# Side-chain changes in a minibinder against a Nocardioides immunity protein

A phenylalanine set among acidic side chains marks the binding site on the target, the immunity protein of a contact-dependent growth inhibition system from Nocardioides. An 84-residue minibinder meets this surface with its third helix. All structures and binding outcomes described here are computed from models of the complex, and none is measured.

Target sequence: MPTLSEFVAGFLHQDWPDDFATVDDVAREYLALEPHKASTLARDVRTLLDGDHSEDDLRRILEGLGSQYWPPGDGITHREYLQGLLRIAETGGPASRE

Starting binder: LFEEAMRILAEFRRLVESGDLSVDLAAIDRTVLSLFDAMEGYDNEAQYKLFLHHAYKVRVLVRRASEDRAARAAGLPPPSAARR

Here is the predicted structure of the unmutated complex.
Amino acid sequence: MPTLSEFVAGFLHQDWPDDFATVDDVAREYLALEPHKASTLARDVRTLLDGDHSEDDLRRILEGLGSQYWPPGDGITHREYLQGLLRIAETGGPASRE
Amino acid sequence: LFEEAMRILAEFRRLVESGDLSVDLAAIDRTVLSLFDAMEGYDNEAQYKLFLHHAYKVRVLVRRASEDRAARAAGLPPPSAARR
């Protein structure tokens, strides 16, 4: 999962709230900087979602990649976060959310 | 390699954060991209992740500073004021 690993390590560090209002904005900024990586990010996220993973498995995988983002703090599961991230990667753009 | 890359990134962050309009933002971004190329396949995972963190921080700051300059040239309020 090289693209997901790069995104998590580069952006979901402890300080991400200093620069971003929402976690969705973090993903949008990554893809603004790396627009050609949208398809490989989507592939990596799909691999996790299609895997036989419990919520605790998804948590461990994301933490192993270096994530400091805690989806239950936003009232969503790790799977729900990944589903939202997949939608962002598949639409390729921050503006399509409205 | 890692220590030199981190030193370069710290200097670039300082330059971009200074607000100095003479700073060549595009040249900084191109150099950061060259650091990504040089660090490809780097075998220390913890150091590589720290590199990614700081390299992308610089790229975010460059992009925001570029937006602020574009707004200034257009006579608009800088977007950075809304992000504070």
């Amino acid at each position: 999962m090289p693209t997901l690993s790069e995104f998590v390590a580069g952006f979901l560090h402890q300080d991400w709230p200093d620069d971003f209002a929402t976690v969705d904005d973090v993903a949008r900024e990554y893809l603004a900087l790396e627009p050609h990586k949208a398809s490989t990010l989507a592939r990596d996220v799909r691999t996790l979602l299609d895997g036989d993973h419990s919520e605790d498995d998804l948590r461990r995988i994301l933490e192993g990649l270096g994530s400091q983002y805690w989806p239950p703090g936003d009232g969503i599961t790790h799977r729900e976060y990944l589903q939202g991230l997949l939608r962002i990667a598949e639409t390729g753009g921050p503006a399509s959310r409205e | 390699l890692f220590e030199e890359a981190m030193r370069i990134l710290a200097e670039f962050r300082r330059l971009v954060e200074s607000g100095d309009l003479s700073v060549d933002l595009a040249a900084i971004d191109r150099t950061v991209l060259s650091l990504f190329d040089a660090m490809e396949g780097y075998d220390n995972e913890a150091q590589y992740k720290l590199f990614l963190h700081h390299a992308y921080k610089v790229r975010v700051l460059v992009r925001r500073a570029s937006e602020d300059r574009a707004a200034r040239a257009a006579g608009l309020p800088p977007p950075s004021a809304a992000r504070r």

Each candidate is made from, and compared with, the best binder so far, called the parent sequence. Changes are carried forward only where stated.

## Tyrosine in place of Leu52

Binder Leu52 rests against Glu6 and Ala9 on a target helix. In silico, tyrosine here should lower affinity for the target. The ring keeps both neighbours and binder Tyr56 gains contact with target Gly10, but binder Lys49 loses its hydrogen bond to the backbone of target Leu65. The extra bulk may shift the helix.

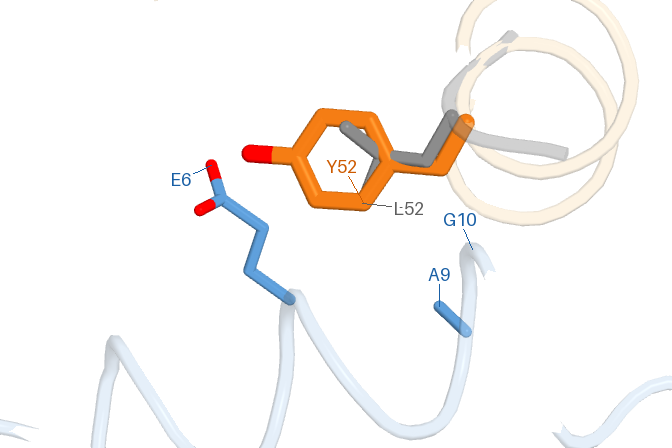
Tyrosine (orange) in place of Leu52 (gray), with target Glu6, Ala9 and Gly10 (blue). In every panel, a dashed line is a polar contact in that particular model; only those that persist from model to model count as bonds in the text.

## Glutamine in place of Arg59, phenylalanine in place of Arg64

Binder Arg59 touches target Leu33 and forms a salt bridge with Glu34, while binder Arg64 lies against target Asp19 and hydrogen-bonds to its backbone. There is reason to expect that these changes make binding weaker. The new residues still touch Leu33 and Asp19, but the bridge and backbone bond disappear, as do hydrogen bonds from binder Lys49 and His53 to target Gly64 and His13. Either change could be responsible.

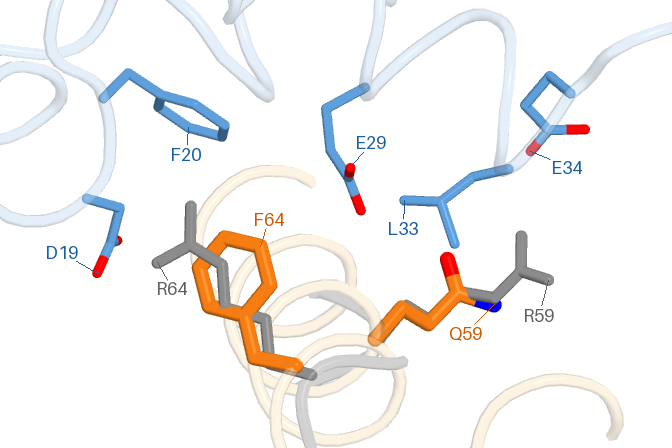
Glutamine in place of Arg59 and phenylalanine in place of Arg64, with target Asp19, Phe20, Glu29, Leu33 and Glu34.

## Tryptophan in place of Arg59

This candidate changes only the arginine facing target Leu33 and Glu34. It enters the comparison as a large predicted regression from the parent sequence. Tryptophan touches both residues but cannot form the salt bridge, which suggests that a bulky ring is a poor substitute for positive charge here.

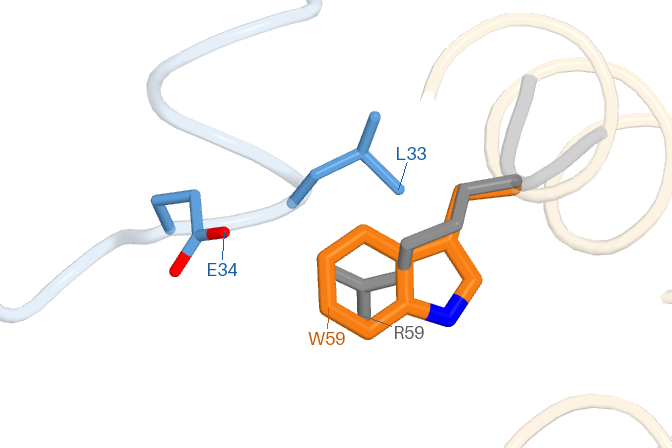
Tryptophan in place of Arg59, with target Leu33 and Glu34.

## Tryptophan in place of Arg64

Binder Arg64 engages only Asp19, in a target loop. The short version for tryptophan here: better predicted binding. The indole gives up the backbone hydrogen bond but spreads across target Asp19, Phe20 and Glu29, hydrogen-bonding to the last, while binder Val60 loses touch with Phe20. A broad ring bearing a donor plausibly suits this part-aromatic, part-acidic patch. Trp64 joins the parent sequence.

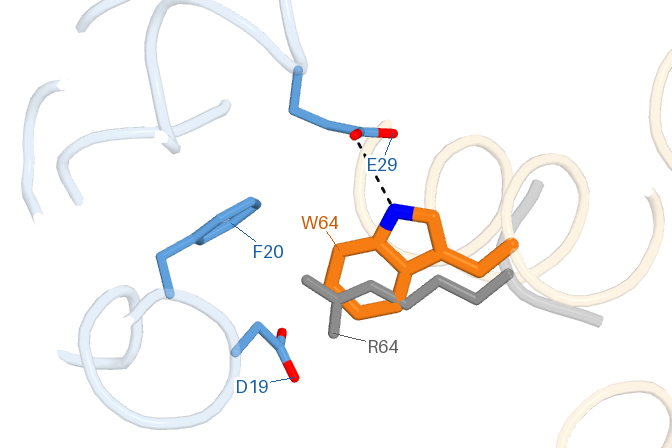
Tryptophan in place of Arg64, with target Asp19, Phe20 and Glu29.

## Isoleucine in place of Leu52, leucine in place of Arg59

Binder Leu52 meets target Glu6 and Ala9, and Arg59 meets target Leu33 and Glu34. In silico, the pair of changes should lower affinity. Ile52 retains only Ala9, and Leu59 only Leu33. Reduced packing and the missing salt bridge may both contribute.

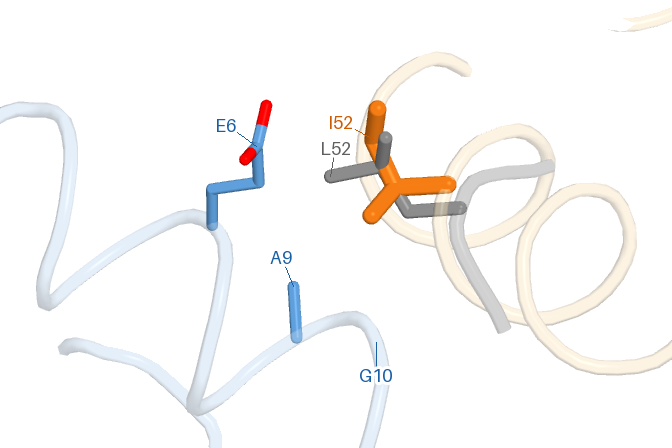
Isoleucine in place of Leu52, with target Glu6, Ala9 and Gly10.

## Glutamate in place of Lys57

Binder Lys57 forms a salt bridge with target Asp19. There is reason to expect that glutamate weakens binding. Its carboxylate sits close to that of Asp19, so attraction probably gives way to repulsion.

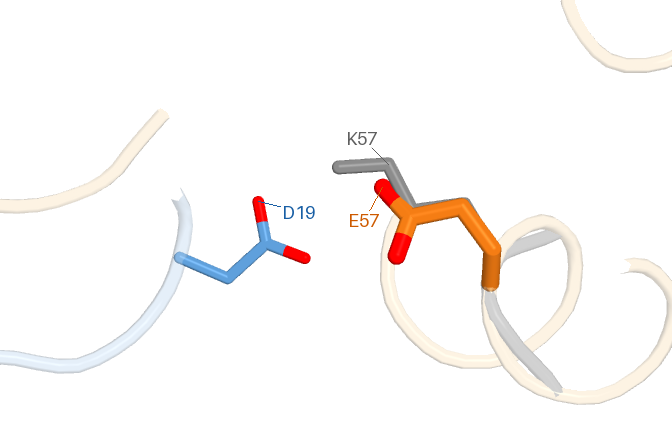
Glutamate in place of Lys57, with target Asp19.

## Valine in place of Tyr56

Binder Tyr56 lies against target Phe11, Glu6 and Glu34, hydrogen-bonding to both glutamates. Valine registers as a large regression in predicted binding. The candidate cannot be placed reliably on the target, so its contacts are unknown, though valine has neither the reach nor the hydroxyl that those interactions seem to need.

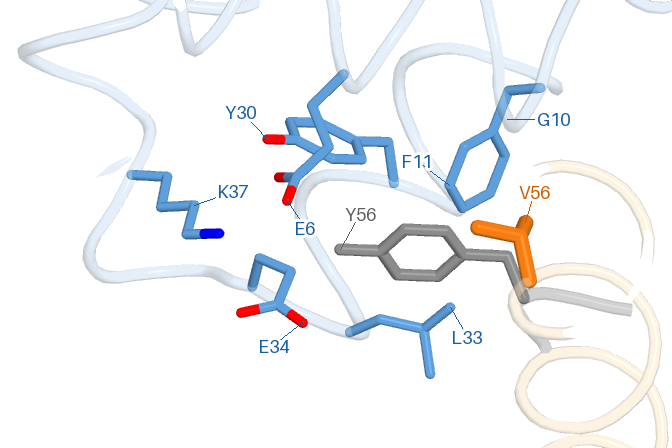
Valine in place of Tyr56, with target residues including Glu6, Phe11 and Glu34.

## Arginine in place of Lys57

This change keeps the positive charge that binder Lys57 offers target Asp19. In short, the prediction is worse binding. Arginine also forms the salt bridge, so the contacts leave the decline unexplained.

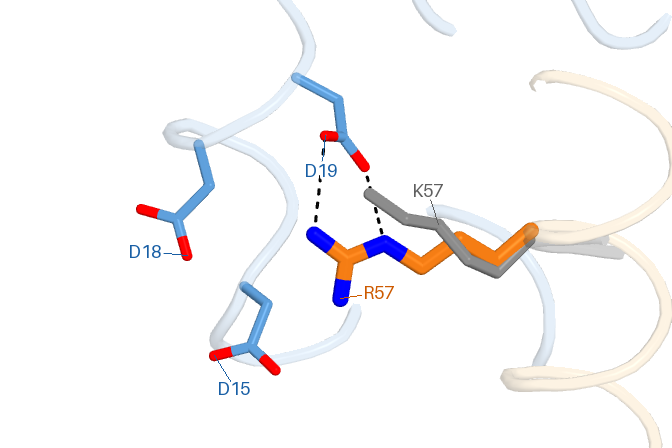
Arginine in place of Lys57, with target Asp15, Asp18 and Asp19.

## Serine in place of Tyr56

Binder Tyr56 links target Glu6 and Glu34 beside Phe11. In silico, serine should lower affinity sharply. It touches target Gly10 and Phe11 but bonds to neither glutamate, and binder Lys49 loses its bond to target Leu65. A hydroxyl apparently helps only when held far enough from the helix.

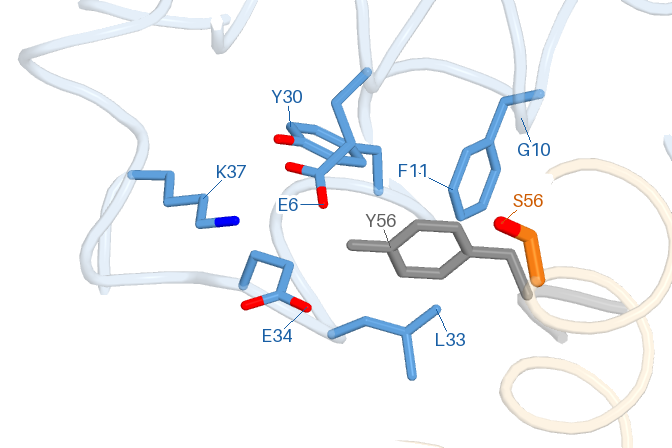
Serine in place of Tyr56, with target residues including Glu6, Gly10, Phe11 and Glu34.

## Glutamine in place of Lys49, arginine in place of Trp64

Binder Lys49 touches target Ala9 and hydrogen-bonds to the target backbone at Gly64 and Leu65; binder Trp64 covers target Asp19, Phe20 and Glu29. Weaker binding is to be expected from these changes. Gln49 loses only the Gly64 bond, while Arg64 returns to engaging Asp19 alone and its neighbours regain their earlier packing. Undoing the tryptophan probably explains at least part of the decline.

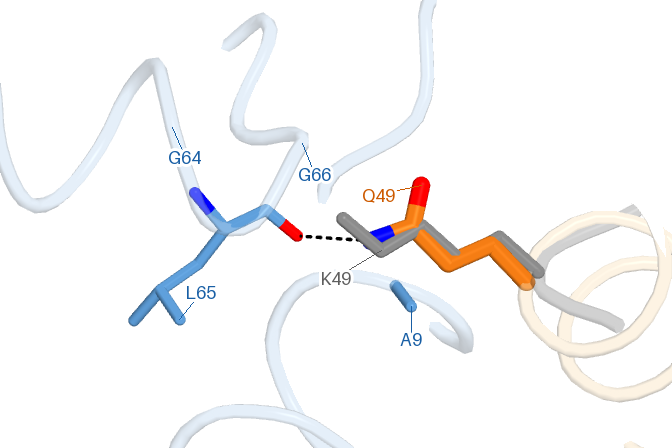
Glutamine in place of Lys49, with target Ala9, Gly64, Leu65 and Gly66.

## Valine in place of Lys49

Here the lysine reaching target Ala9, Gly64 and Leu65 changes alone. The computed result is a regression from the parent sequence. Valine keeps Ala9 but makes no backbone hydrogen bonds. Apart from that loss, a short, branched side chain may fit poorly where a long, flexible one lay.

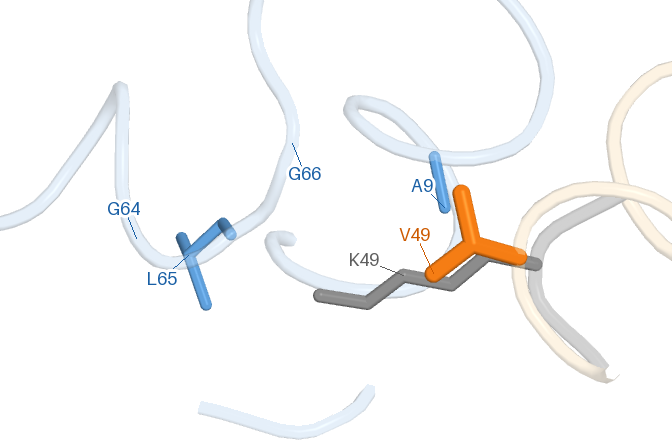
Valine in place of Lys49, with target Ala9, Gly64, Leu65 and Gly66.

## Lysine in place of Arg59, asparagine in place of Val60

Binder Arg59 pairs with target Glu34 beside Leu33, and Val60 sits against target Phe11 and Glu29. The short version: much worse predicted binding. Lys59 keeps Leu33 but misses the salt bridge despite its charge, and Asn60 keeps valine's neighbours. Lysine's shorter reach, a polar amide against Phe11, or both could account for this.

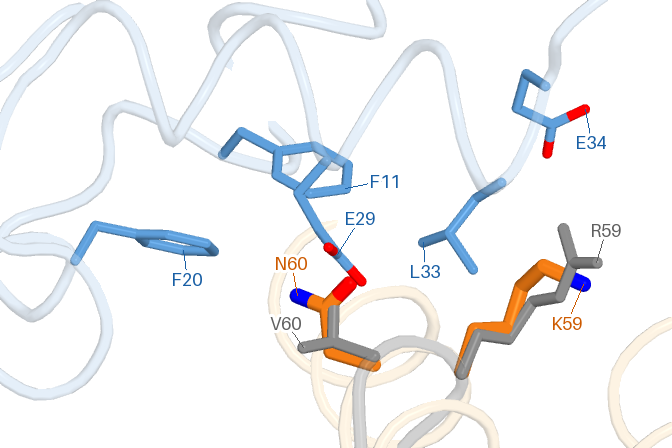
Lysine in place of Arg59 and asparagine in place of Val60, with target Phe11, Phe20, Glu29, Leu33 and Glu34.

## Leucine in place of His53, phenylalanine in place of Arg59

Binder His53 touches and hydrogen-bonds to target His13, while Arg59 engages target Leu33 and Glu34. In silico, these changes should greatly lower affinity. No dependable arrangement of the complex emerges. Neither new side chain can supply the old polar interactions, which is a possible cause.

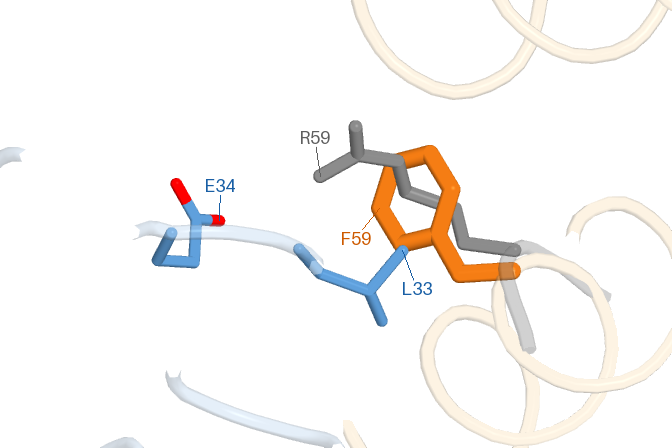
Phenylalanine in place of Arg59, laid onto the parent's pose, with target Leu33 and Glu34.

## Lysine in place of His53, phenylalanine in place of Val60

Binder His53 contacts target His13, and Val60 contacts target Phe11 and Glu29. There is reason to expect that these changes make binding stronger. Lys53 stays against His13, trading the hydrogen bond for a salt bridge with target Asp15. Phe60 adds target Asp19 and Phe20 to valine's contacts, and binder Lys57 settles against Asp19. Charge pairing and fuller aromatic packing may both help, but their shares cannot be separated. Both changes join the parent sequence.

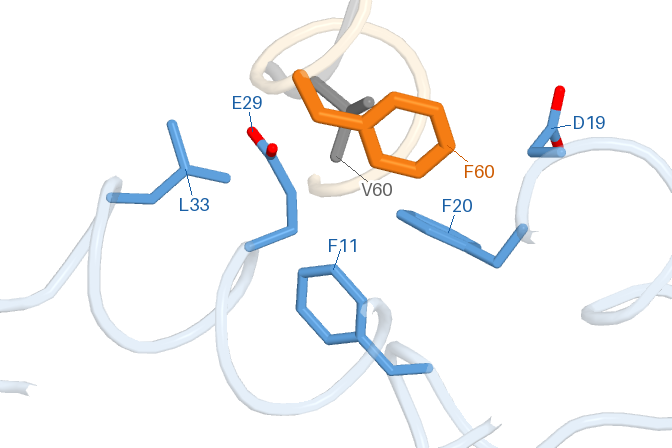
Phenylalanine in place of Val60, with target Phe11, Asp19, Phe20, Glu29 and Leu33.

## Glutamine in place of Leu52

In this parent, binder Leu52 touches only target Glu6. Glutamine counts as a predicted regression. It merely grazes target Glu6, Ala9 and Gly10, suggesting that leucine's nonpolar shape fits this surface more closely.

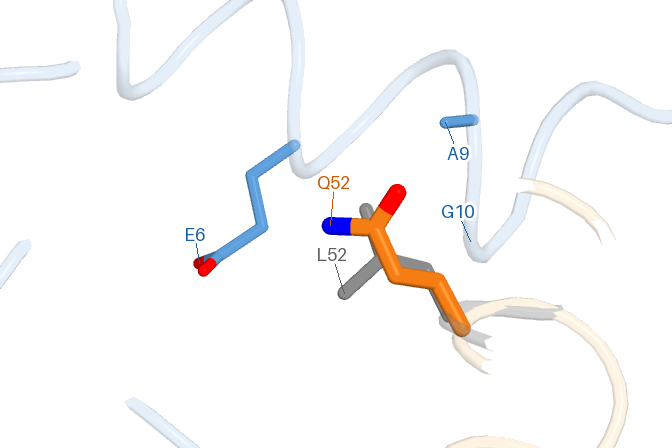
Glutamine in place of Leu52, with target Glu6, Ala9 and Gly10.

## Methionine in place of Lys49

Binder Lys49 now touches target Ala9 and bonds to the target backbone only at Leu65. In brief, predicted binding is about the same with methionine, and lysine stays. Met49 keeps Ala9 without the hydrogen bond, so length and flexibility may matter more here than charge.

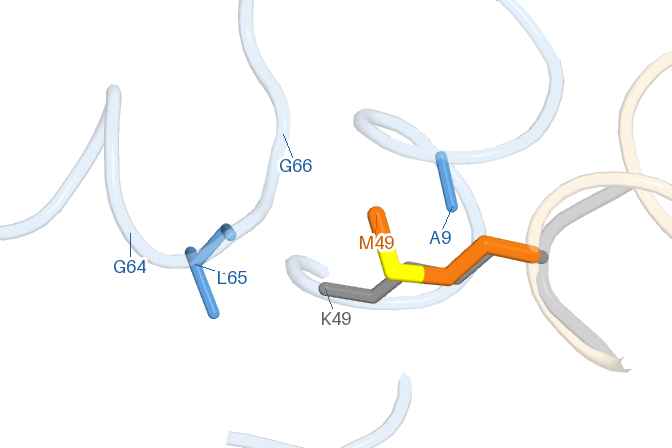
Methionine in place of Lys49, with target Ala9, Gly64, Leu65 and Gly66.

## Valine in place of Ile28

Ile28, on the binder's second helix, makes no lasting contact with the target. In silico, valine should not appreciably alter affinity, and the parent stands. Valine likewise stays off the interface, which probably explains the result.

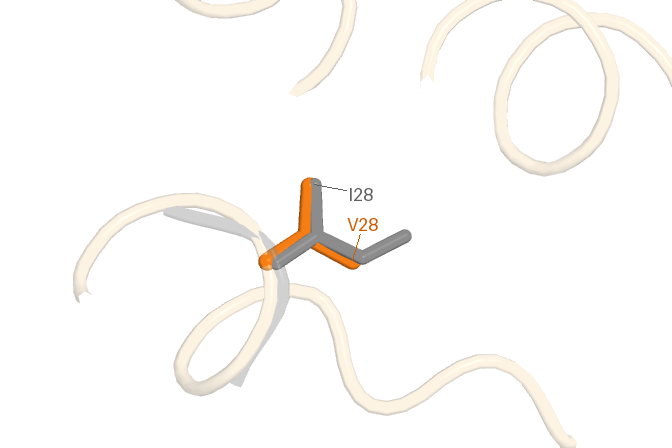
Valine in place of Ile28, with no target residue near enough to draw.

## What the target wants from a binder

The best design overall has lysine in place of His53, phenylalanine in place of Val60 and tryptophan in place of Arg64. Its interface is modelled with confidence, and it is predicted to bind better than the starting binder.

Final binder: LFEEAMRILAEFRRLVESGDLSVDLAAIDRTVLSLFDAMEGYDNEAQYKLFLKHAYKVRFLVRWASEDRAARAAGLPPPSAARR

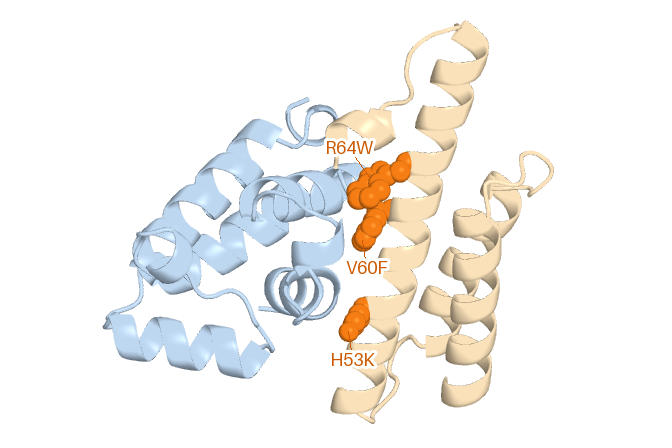
The final complex, with the target pale blue, the binder pale orange and the changed side chains as orange spheres.

The predictions favor a helix that sets aromatic rings against target Phe11 and Phe20 and positive charges against the surrounding acids. On the binder, Tyr56 supplies both a ring and a hydroxyl that reaches target Glu6 and Glu34, while Trp64 covers target Phe20 and bonds to Glu29. Phe60 and Lys53 are favored as a pair, the first touching both target phenylalanines and the second pairing with target Asp15. Binder Lys57 and Arg59 bridge to target Asp19 and Glu34, and the untested Arg63 to target Glu29. Leucine is preferred at binder position 52, and a long, flexible lysine or methionine at 49.

The predictions argue against shrinking binder Tyr56, placing an acid opposite target Asp19, or giving up the salt bridge of binder Arg59. They also caution against treating lysine and arginine as interchangeable, even when a salt bridge survives.